Interviewer: What surface does the binder cover on this nuclear transport factor 2 family protein from an unclassified Pelagibacterium?

The target sequence is: MKRAKSDFDAFFQSYVRAYNRSLGESVDVHGIRSHFSESFIAAGPGTVMTGDNDETFTETLQKGYAFYKSIGTRRMEVTSVEVTDIDEEHYLAKVGYQAQYEKDGEAIAIPFCVSYLLEERDGRLKVFGFVAGDEMELYRQHGLIER

The starting nanobody is: QVQLQESGGGLVQAGGSLTLSCAVSGLTNDNYVIGWFRQAPGKEREFVAAINWGNGRTYYTDSVKGRFTISRDNAKNTVFLQMNSLKPEDTAVYYCAARELLIGPFGILPMDYDYWGQGTQVTVSS

Predicted starting complex, target first:
């Protein structure tokens, strides 16, 4: 492995710090967008989408973080990072998270995983794709959203 | 920005067919789901069918499977609901609606259906 494991740990810690800052007064657009390639693929249950790392992404980030605040999101933690080399410039990272919420005075914690495709770009890691589970179903199961 | 206009409603005999159209404008990208909902008098609005604007994947409520078909024509910016084997129970105001799919930091986030048309009446006589 040309990259040390600690580089991937630092990458995802940096991403989660940007996420947690964005739960505050304003979205850390630069902190979030700096983790993505110019174009990327996002996949989830029943869908595959393409994204461009441009002002459209900035606008969708604003909407997405408004949603996370509305359901009581307090903070995100990285719990694990498992990396597989694909080749010298590409990696598969399976990342475990734990998200903390508060609703009606009750603390709620939800573990989940996301799989990432990472590339080398000018000496930096960038996400060029990811696959995630059904987070809306997790929110329903824990009473964070209705139906 | 996103605007939806339904057409094609009317009076039809039981067992008949009808096609509803939804003219769609103001989409900023392909990452939307366009759906049909209906509301009968005295009842809550209910989901009927939906189509992913970008990839064409369709979803149906159980009571219409096999009778209704949703489709899209991206070149004409139109979504269609073909309704066959109509029953008096299908009588309702039918609404076209849209929701955005967002690429969130940990997955795809389907937003609420925030954009609605004005509705078109479908009446199925016995």
């Amino acid at each position: 492995m040309k990259r040390a494991k600690s580089d991937f740990d630092a990458f995802f810690q940096s991403y989660v710090r940007a996420y947690n800052r964005s739960l505050g007064e304003s979205v850390d657009v630069h902190g979030i967008r700096s983790h993505f390639s110019e174009s990327f693929i996002a996949a989830g249950p029943g869908t595959v989408m393409t994204g461009d790392n441009d002002e459209t992404f900035t606008e969708t980030l604003q909407k997405g973080y408004a949603f996370y605040k509305s359901i009581g999101t307090r903070r995100m933690e990285v719990t694990s990072v498992e990396v597989t080399d694909i080749d010298e410039e590409h990696y598969l990272a399976k990342v475990g998270y734990q998200a903390q919420y508060e609703k009606d005075g009750e603390a709620i914690a939800i573990p989940f995983c996301v799989s990432y495709l990472l590339e080398e770009r000018d000496g930096r890691l960038k996400v060029f794709g990811f696959v995630a589970g059904d987070e809306m179903e997790l929110y329903r199961q824990h009473g964070l959203i209705e139906r | 920005q996103v605007q939806l206009q339904e057409s094609g409603g009317g009076l039809v005999q039981a067992g008949g067919s009808l096609t509803l159209s939804c003219a769609v404008s103001g989409l900023t990208n392909d990452n939307y789901v366009i759906g049909w909902f209906r509301q009968a008098p005295g009842k809550e609005r209910e989901f009927v069918a939906a189509i992913n604007w970008g990839n064409g994947r369709t979803y149906y409520t159980d009571s219409v499977k096999g009778r209704f078909t949703i489709s899209r024509d991206n070149a004409k910016n139109t979504v269609f609901l073909q309704m066959n084997s109509l029953k008096p129970e299908d009588t309702a105001v039918y609404y076209c609606a849209a929701r955005e799919l967002l690429i969130g930091p940990f997955g795809i986030l389907p937003m609420d259906y925030d954009y609605w048309g004005q509705g078109t009446q479908v009446t199925v006589s016995s």

Designer: It covers a pocket lined with aromatic residues, between the target's helices and sheet, along with the rim. The binder's CDR3 loop reaches inside. Every structure and outcome here is a model's prediction, plausible but not measured. Numbering is sequential along each chain, with no antibody scheme.

Interviewer: Binder Asn29 grazes target Thr56, while binder Phe106 sits among target Tyr15, Tyr19, Met76, Tyr97 and Phe112. Does N29S+F106P improve binding?

Designer: No, it is a large predicted regression, and the parent sequence, the best so far, stays. The variant cannot be placed reliably on the target. Proline probably leaves the pocket unfilled and constrains the loop, though the two substitutions are not separated.

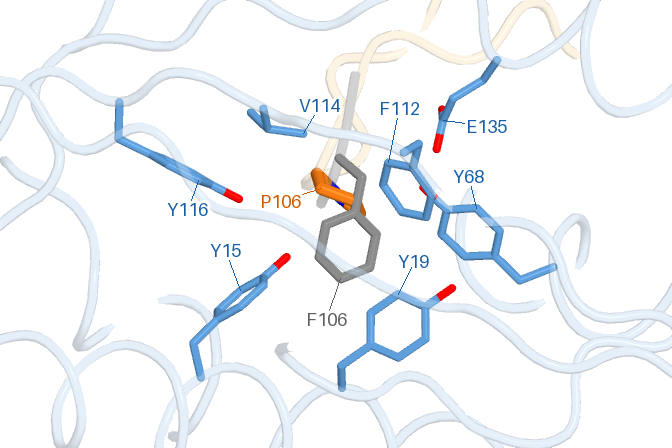
F106P near target Tyr15, Tyr19 and Phe112, with the old side chain gray, the new one orange and target residues blue. Each close-up shows one of several predicted models, with close polar atoms joined by dashes; the text goes by what most predictions agree on, which may be fewer bonds.

Interviewer: Binder Leu101, in CDR3, rests on target Met49. Is L101Y worse at binding than the parent sequence?

Designer: Yes, it is predicted to be worse and is dropped. Tyr101 touches target Thr47 as well as Met49, but binder Arg57 no longer lies against target Gly46. Accommodating the tyrosine's hydroxyl may disturb that neighbourhood.

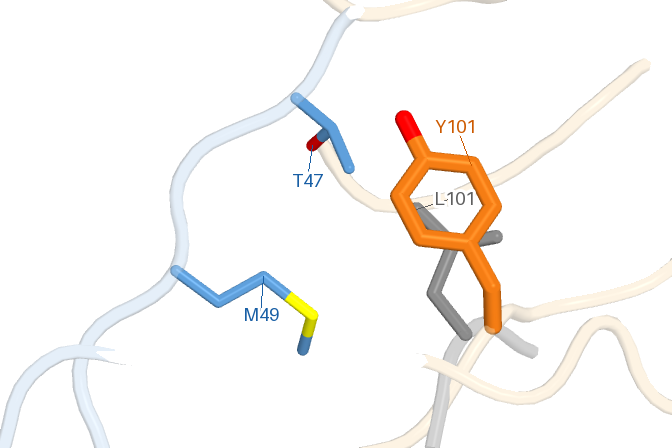
L101Y beside target Thr47 and Met49.

Interviewer: Binder Ile103 contacts target Phe40, Ala42, Met49 and Phe130. Binder Phe106 fills the pocket, and Gly107 skims target Phe130, Ala132 and Glu135. Say I103L+F106L+G107S goes in. Gain, loss or no real change?

Designer: A predicted loss, so none is kept. Ser107 hydrogen-bonds to target Glu135, but Leu106 misses target Tyr15. Leu103 trades target Ala42 and Met49 for Phe57 and a backbone hydrogen bond to Thr60. The leucines may fit less well despite being hydrophobic, but no single substitution can be blamed.

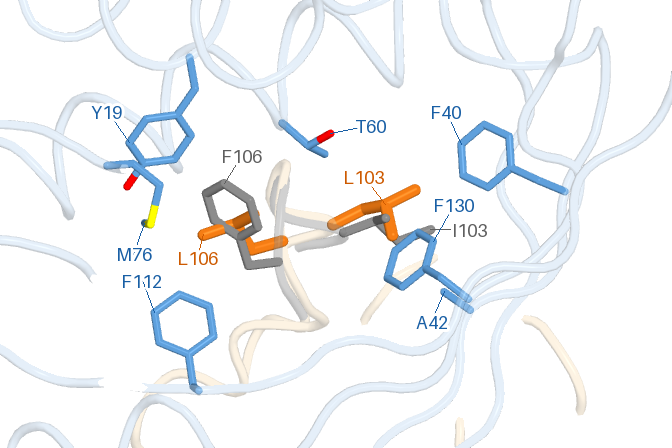
F106L and I103L among target Tyr19, Phe40, Ala42, Met76 and Phe130.

Interviewer: Binder Gly54, in CDR2, has no steady partner. Binder Leu101 touches target Met49, and binder Pro110 touches target Met136. If G54N+L101M+P110K were made, would binding suffer?

Designer: No, predicted binding improves, and this becomes the parent sequence. Asn54 and Met101 both touch target Met49. Asn54 hydrogen-bonds to target Thr50, and Lys110 to target Thr47 and the Pro45 backbone. Among other shifts, the binder's Pro105 backbone gains a bond to target Tyr116, while binder Arg57 lets go of target Gly46. The added hydrogen bonds plausibly outweigh that loss, with credit going to the whole set.

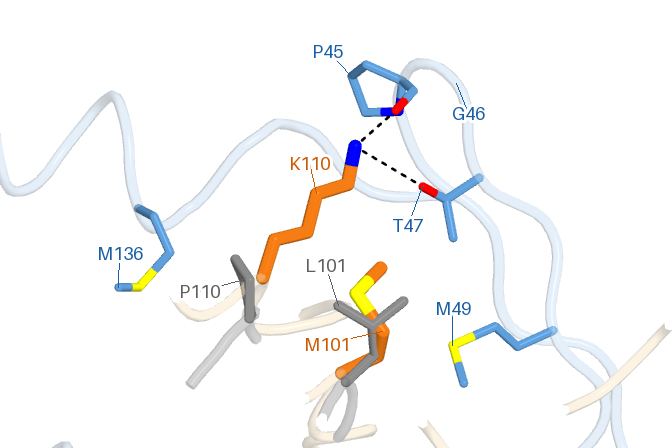
P110K and L101M with target Pro45, Thr47, Met49 and Met136.

Interviewer: Binder Leu102 touches target Lys63, and binder Pro105 nestles against target Tyr15, Tyr19, Tyr65 and Tyr68. Binder Asp112 forms a salt bridge with target Arg140. Tell me what L102M+P105M+D112Y does to affinity.

Designer: It lowers predicted affinity, so the parent sequence stands. Met102 adds target Thr60. Met105 keeps its backbone bonds and reaches target Ile32, but leaves Tyr65 and Tyr68. Tyr112 gives up the salt bridge and only brushes target Ile145 and Glu146. Losing proline's rigidity could matter, though it is not isolated here.

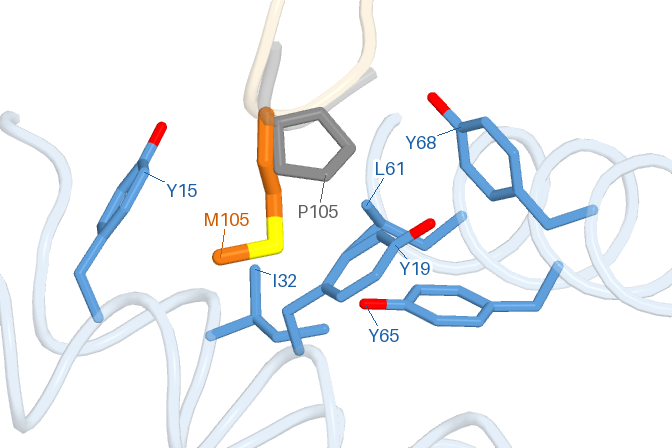
P105M among target Tyr15, Tyr19, Ile32, Tyr65 and Tyr68.

Interviewer: Binder Thr28, in CDR1, grazes target Glu59 and Lys63, and binder Phe106 occupies the pocket. Would T28G+F106W compromise the binder's hold?

Designer: Yes, the modelled hold weakens, and the variant is set aside. Gly28 has no steady contact. Trp106 keeps the pocket partners, adds target Tyr68 and hydrogen-bonds to Tyr19, yet binder Asn29 and Asn54 lose contacts. The larger ring may shift the binder's seating, or glycine may loosen CDR1.

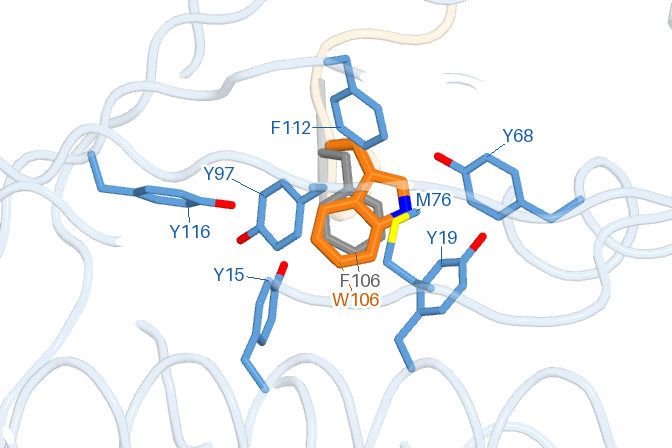
F106W among target Tyr15, Tyr19, Tyr68, Met76 and Tyr97.

Interviewer: Binder Asn52, in CDR2, only just reaches target Thr47, Val48 and Met49. Binder Gly104 skims target Tyr68 and Phe130. Is N52Q+G104T an improvement?

Designer: Yes, a predicted improvement, and both join the parent sequence. Gln52 hydrogen-bonds to target Thr47 and the Val48 backbone. Thr104 lies against target Tyr68 and hydrogen-bonds to it, while binder Pro105 gains target Phe36 and Leu61. Binder Asn29 and Asn54 lose contacts here too, so those losses need not be decisive. The longer side chains probably bridge gaps to polar partners, though their shares are unknown.

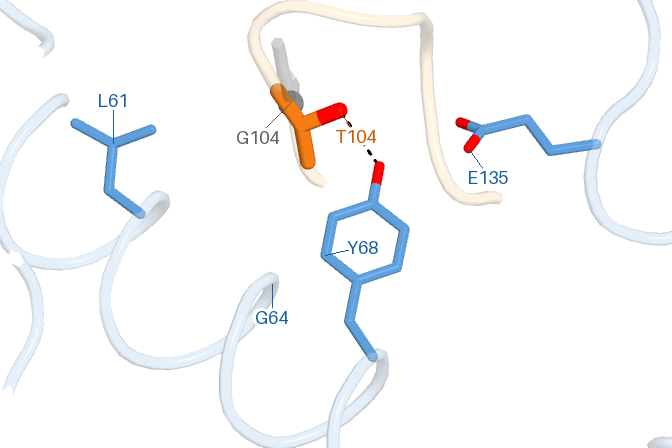
G104T near target Leu61, Gly64, Tyr68 and Glu135.

Interviewer: Binder Asp112 now makes only glancing contact with target Arg140. Does D112F bind worse than the parent sequence?

Designer: No, it is predicted to bind better and is carried forward. The new ring lies against target Met136, Ile145 and Arg147, and binder Asp114 gains a salt bridge to that arginine. Covering this largely nonpolar patch is probably worth more than a marginal charge pair.

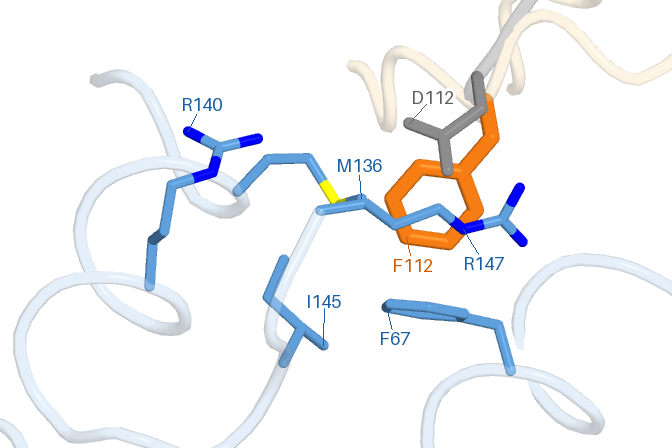
D112F with target Met136, Arg140, Ile145 and Arg147.

Interviewer: Binder Tyr113, next along CDR3, has no lasting target contact. Say Y113F goes in. Gain, loss or no real change?

Designer: No real change is predicted, so tyrosine stays. Phe113 also finds no partner, which suggests the hydroxyl contributes little to the interface.

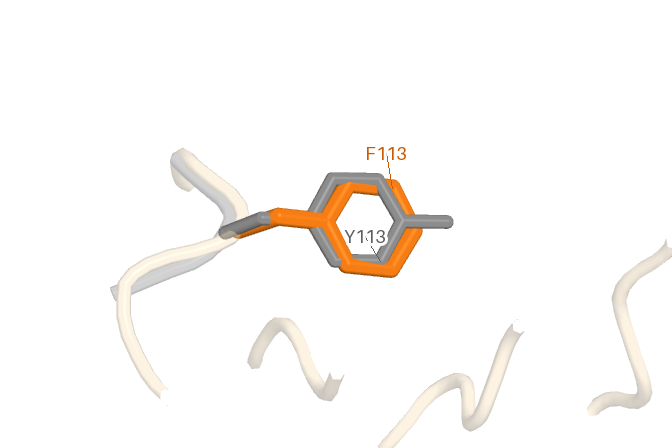
Y113F, with no target residue close enough to draw.

Interviewer: Binder Ile108 sits on target Ala42, Ala43 and Met49, on the sheet. If I108K were made, would binding suffer?

Designer: Yes, predicted binding suffers severely, and isoleucine stays. No dependable bound arrangement emerges. The likely cause is a charge forced against a nonpolar surface, where it would shed water without finding a partner.

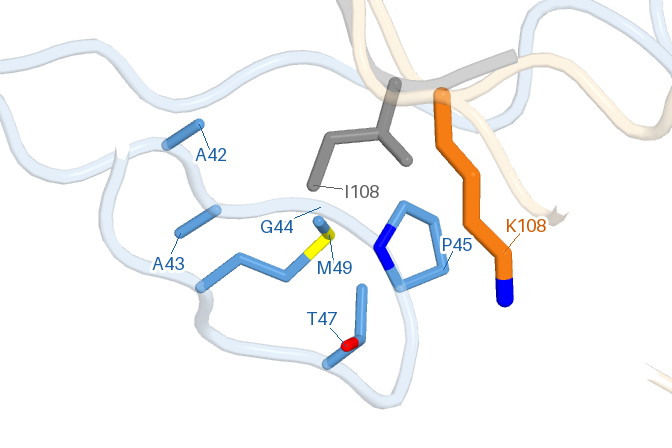
I108K beside target Ala42, Ala43, Thr47 and Met49.

Interviewer: Binder Val33 in CDR1, and Arg99 and Tyr113 in CDR3, all lack steady target contacts. What does V33L+R99Q+Y113F do to affinity?

Designer: It leaves computed affinity about the same, and the parent sequence is retained. The replacements do not engage the target either, which probably explains why even removing a charge matters little.

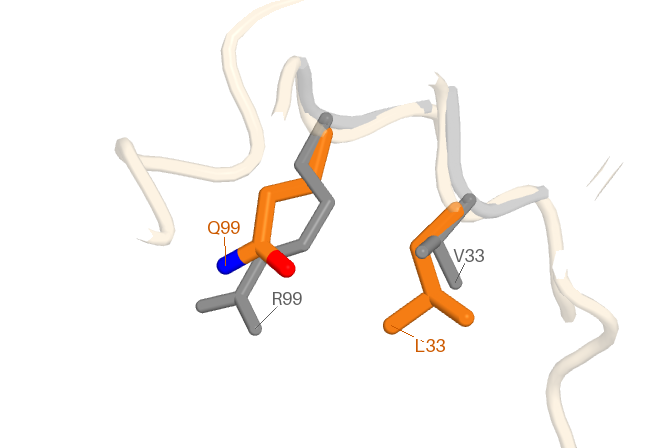
V33L and R99Q, with no target residue near enough to show.

Interviewer: Binder Asn54 now just brushes target Thr50, and binder Phe112 covers target Met136, Ile145 and Arg147. Would N54D+F112Y compromise the hold?

Designer: Unlikely; the expected hold stays about the same, and neither is adopted. Asp54 grazes target Met49 and Thr50. Tyr112 keeps target Met136 and Arg147 but not Ile145, and binder Arg57 picks up target Val48. Either ring seems to serve here, although Tyr112 hardly engages in the earlier variant, with its different parent sequence and companion substitutions.

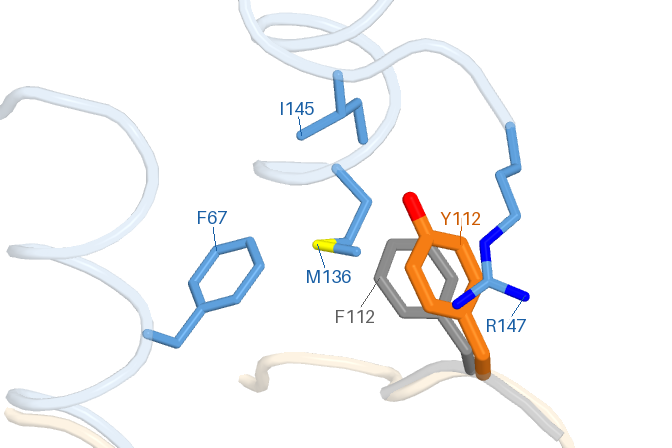
F112Y near target Phe67, Met136, Ile145 and Arg147.

Interviewer: Binder Val33 and Tyr113 still have no steady partners on the target. Does V33L+Y113F, with Arg99 left alone, improve binding?

Designer: No, predicted binding is neither better nor worse, so the parent sequence remains. Leu33 and Phe113 again stay off the interface, suggesting that R99Q is not masking a benefit in the triple substitution.

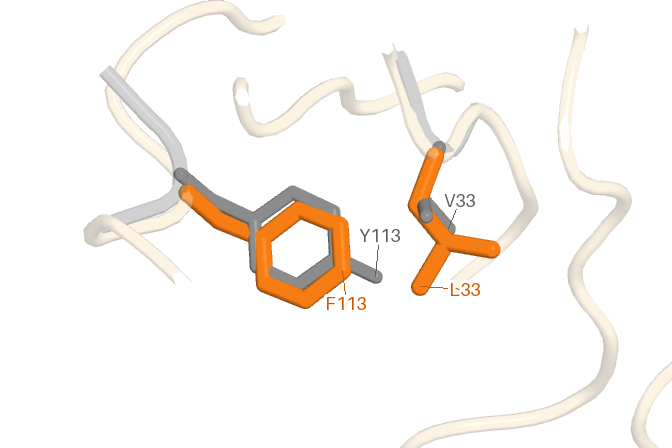
V33L and Y113F, with no target residue within drawing distance.

Interviewer: Binder Phe112 lies across target Met136, Ile145 and Arg147. Is F112L worse at binding than the parent sequence?

Designer: Yes, it is predicted to be worse, and phenylalanine stays. Leu112 merely grazes target Arg147, and binder Asp114 loses its salt bridge. Hydrophobicity alone seems insufficient: spanning this patch probably takes a broad, flat ring.

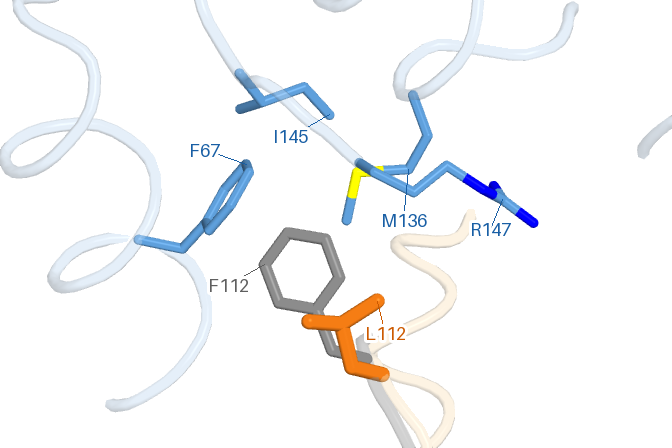
F112L near target Phe67, Met136, Ile145 and Arg147.

Interviewer: Binder Met101 rests on target Thr47 and Met49. Say M101F goes in. Gain, loss or no real change?

Designer: No real change in predicted binding, so methionine stays. Phe101 touches the same pair, and binder Arg57 gains target Thr47. A ring evidently can fit, so tyrosine's earlier setback may reflect its hydroxyl or the different parent sequence.

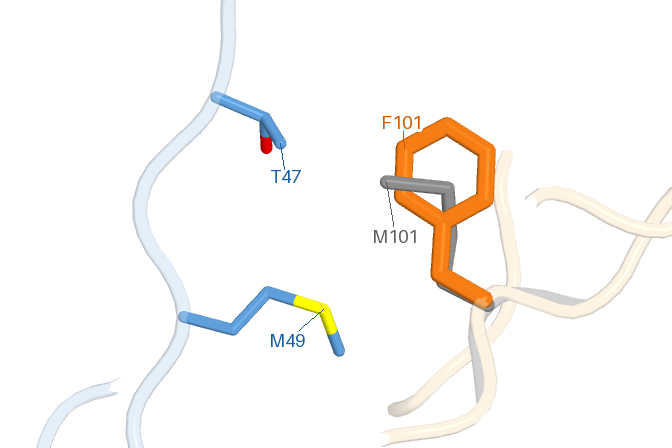
M101F beside target Thr47 and Met49.

Interviewer: Which design comes out best overall?

Designer: The one carrying N52Q+G54N+L101M+G104T+P110K+D112F. It is predicted to bind far better than the starting nanobody, with a confidently modelled interface.

Its sequence is: QVQLQESGGGLVQAGGSLTLSCAVSGLTNDNYVIGWFRQAPGKEREFVAAIQWNNGRTYYTDSVKGRFTISRDNAKNTVFLQMNSLKPEDTAVYYCAAREMLITPFGILKMFYDYWGQGTQVTVSS

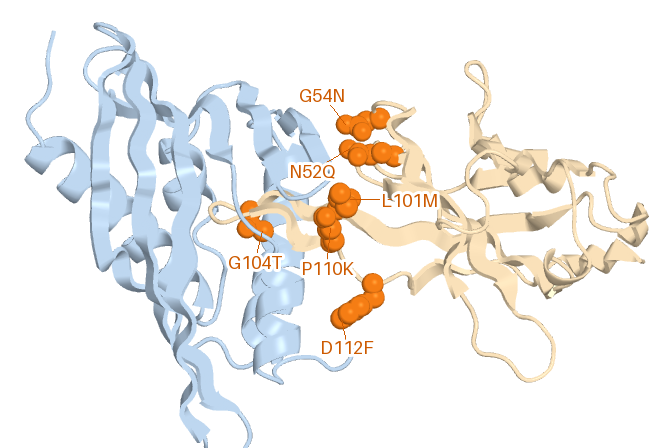
The whole final complex, with the target pale blue, the binder pale orange and side chains that differ from the start as orange spheres.

Interviewer: What does this target want from a binder?

Designer: The predictions favor a closely fitted, hydrophobic CDR3 core: binder Ile103 and Ile108 against the target's sheet, and Pro105 and Phe106 in the aromatic pocket. They also favor an aromatic ring at binder position 112, over target Met136 and Arg147, the only gain traced to a single substitution.

Around that core, they favor polar side chains that reach a partner. Binder Gln52 and Lys110 hydrogen-bond to the target stretch from Pro45 to Val48, and binder Thr104 to target Tyr68. Binder Glu100 and Asp114 pair with target Lys63 and Arg147, respectively. Binder position 101 accepts methionine or phenylalanine, while the substitutions at 33, 99 and 113 make little difference.

They argue against lysine at binder position 108, leucine at 112 and, at least in the starting design, tyrosine at 101. Every variant replacing binder Ile103, Pro105 or Phe106 also fares worse, though always alongside other substitutions, so the predictions favor preserving that core and building contacts around it.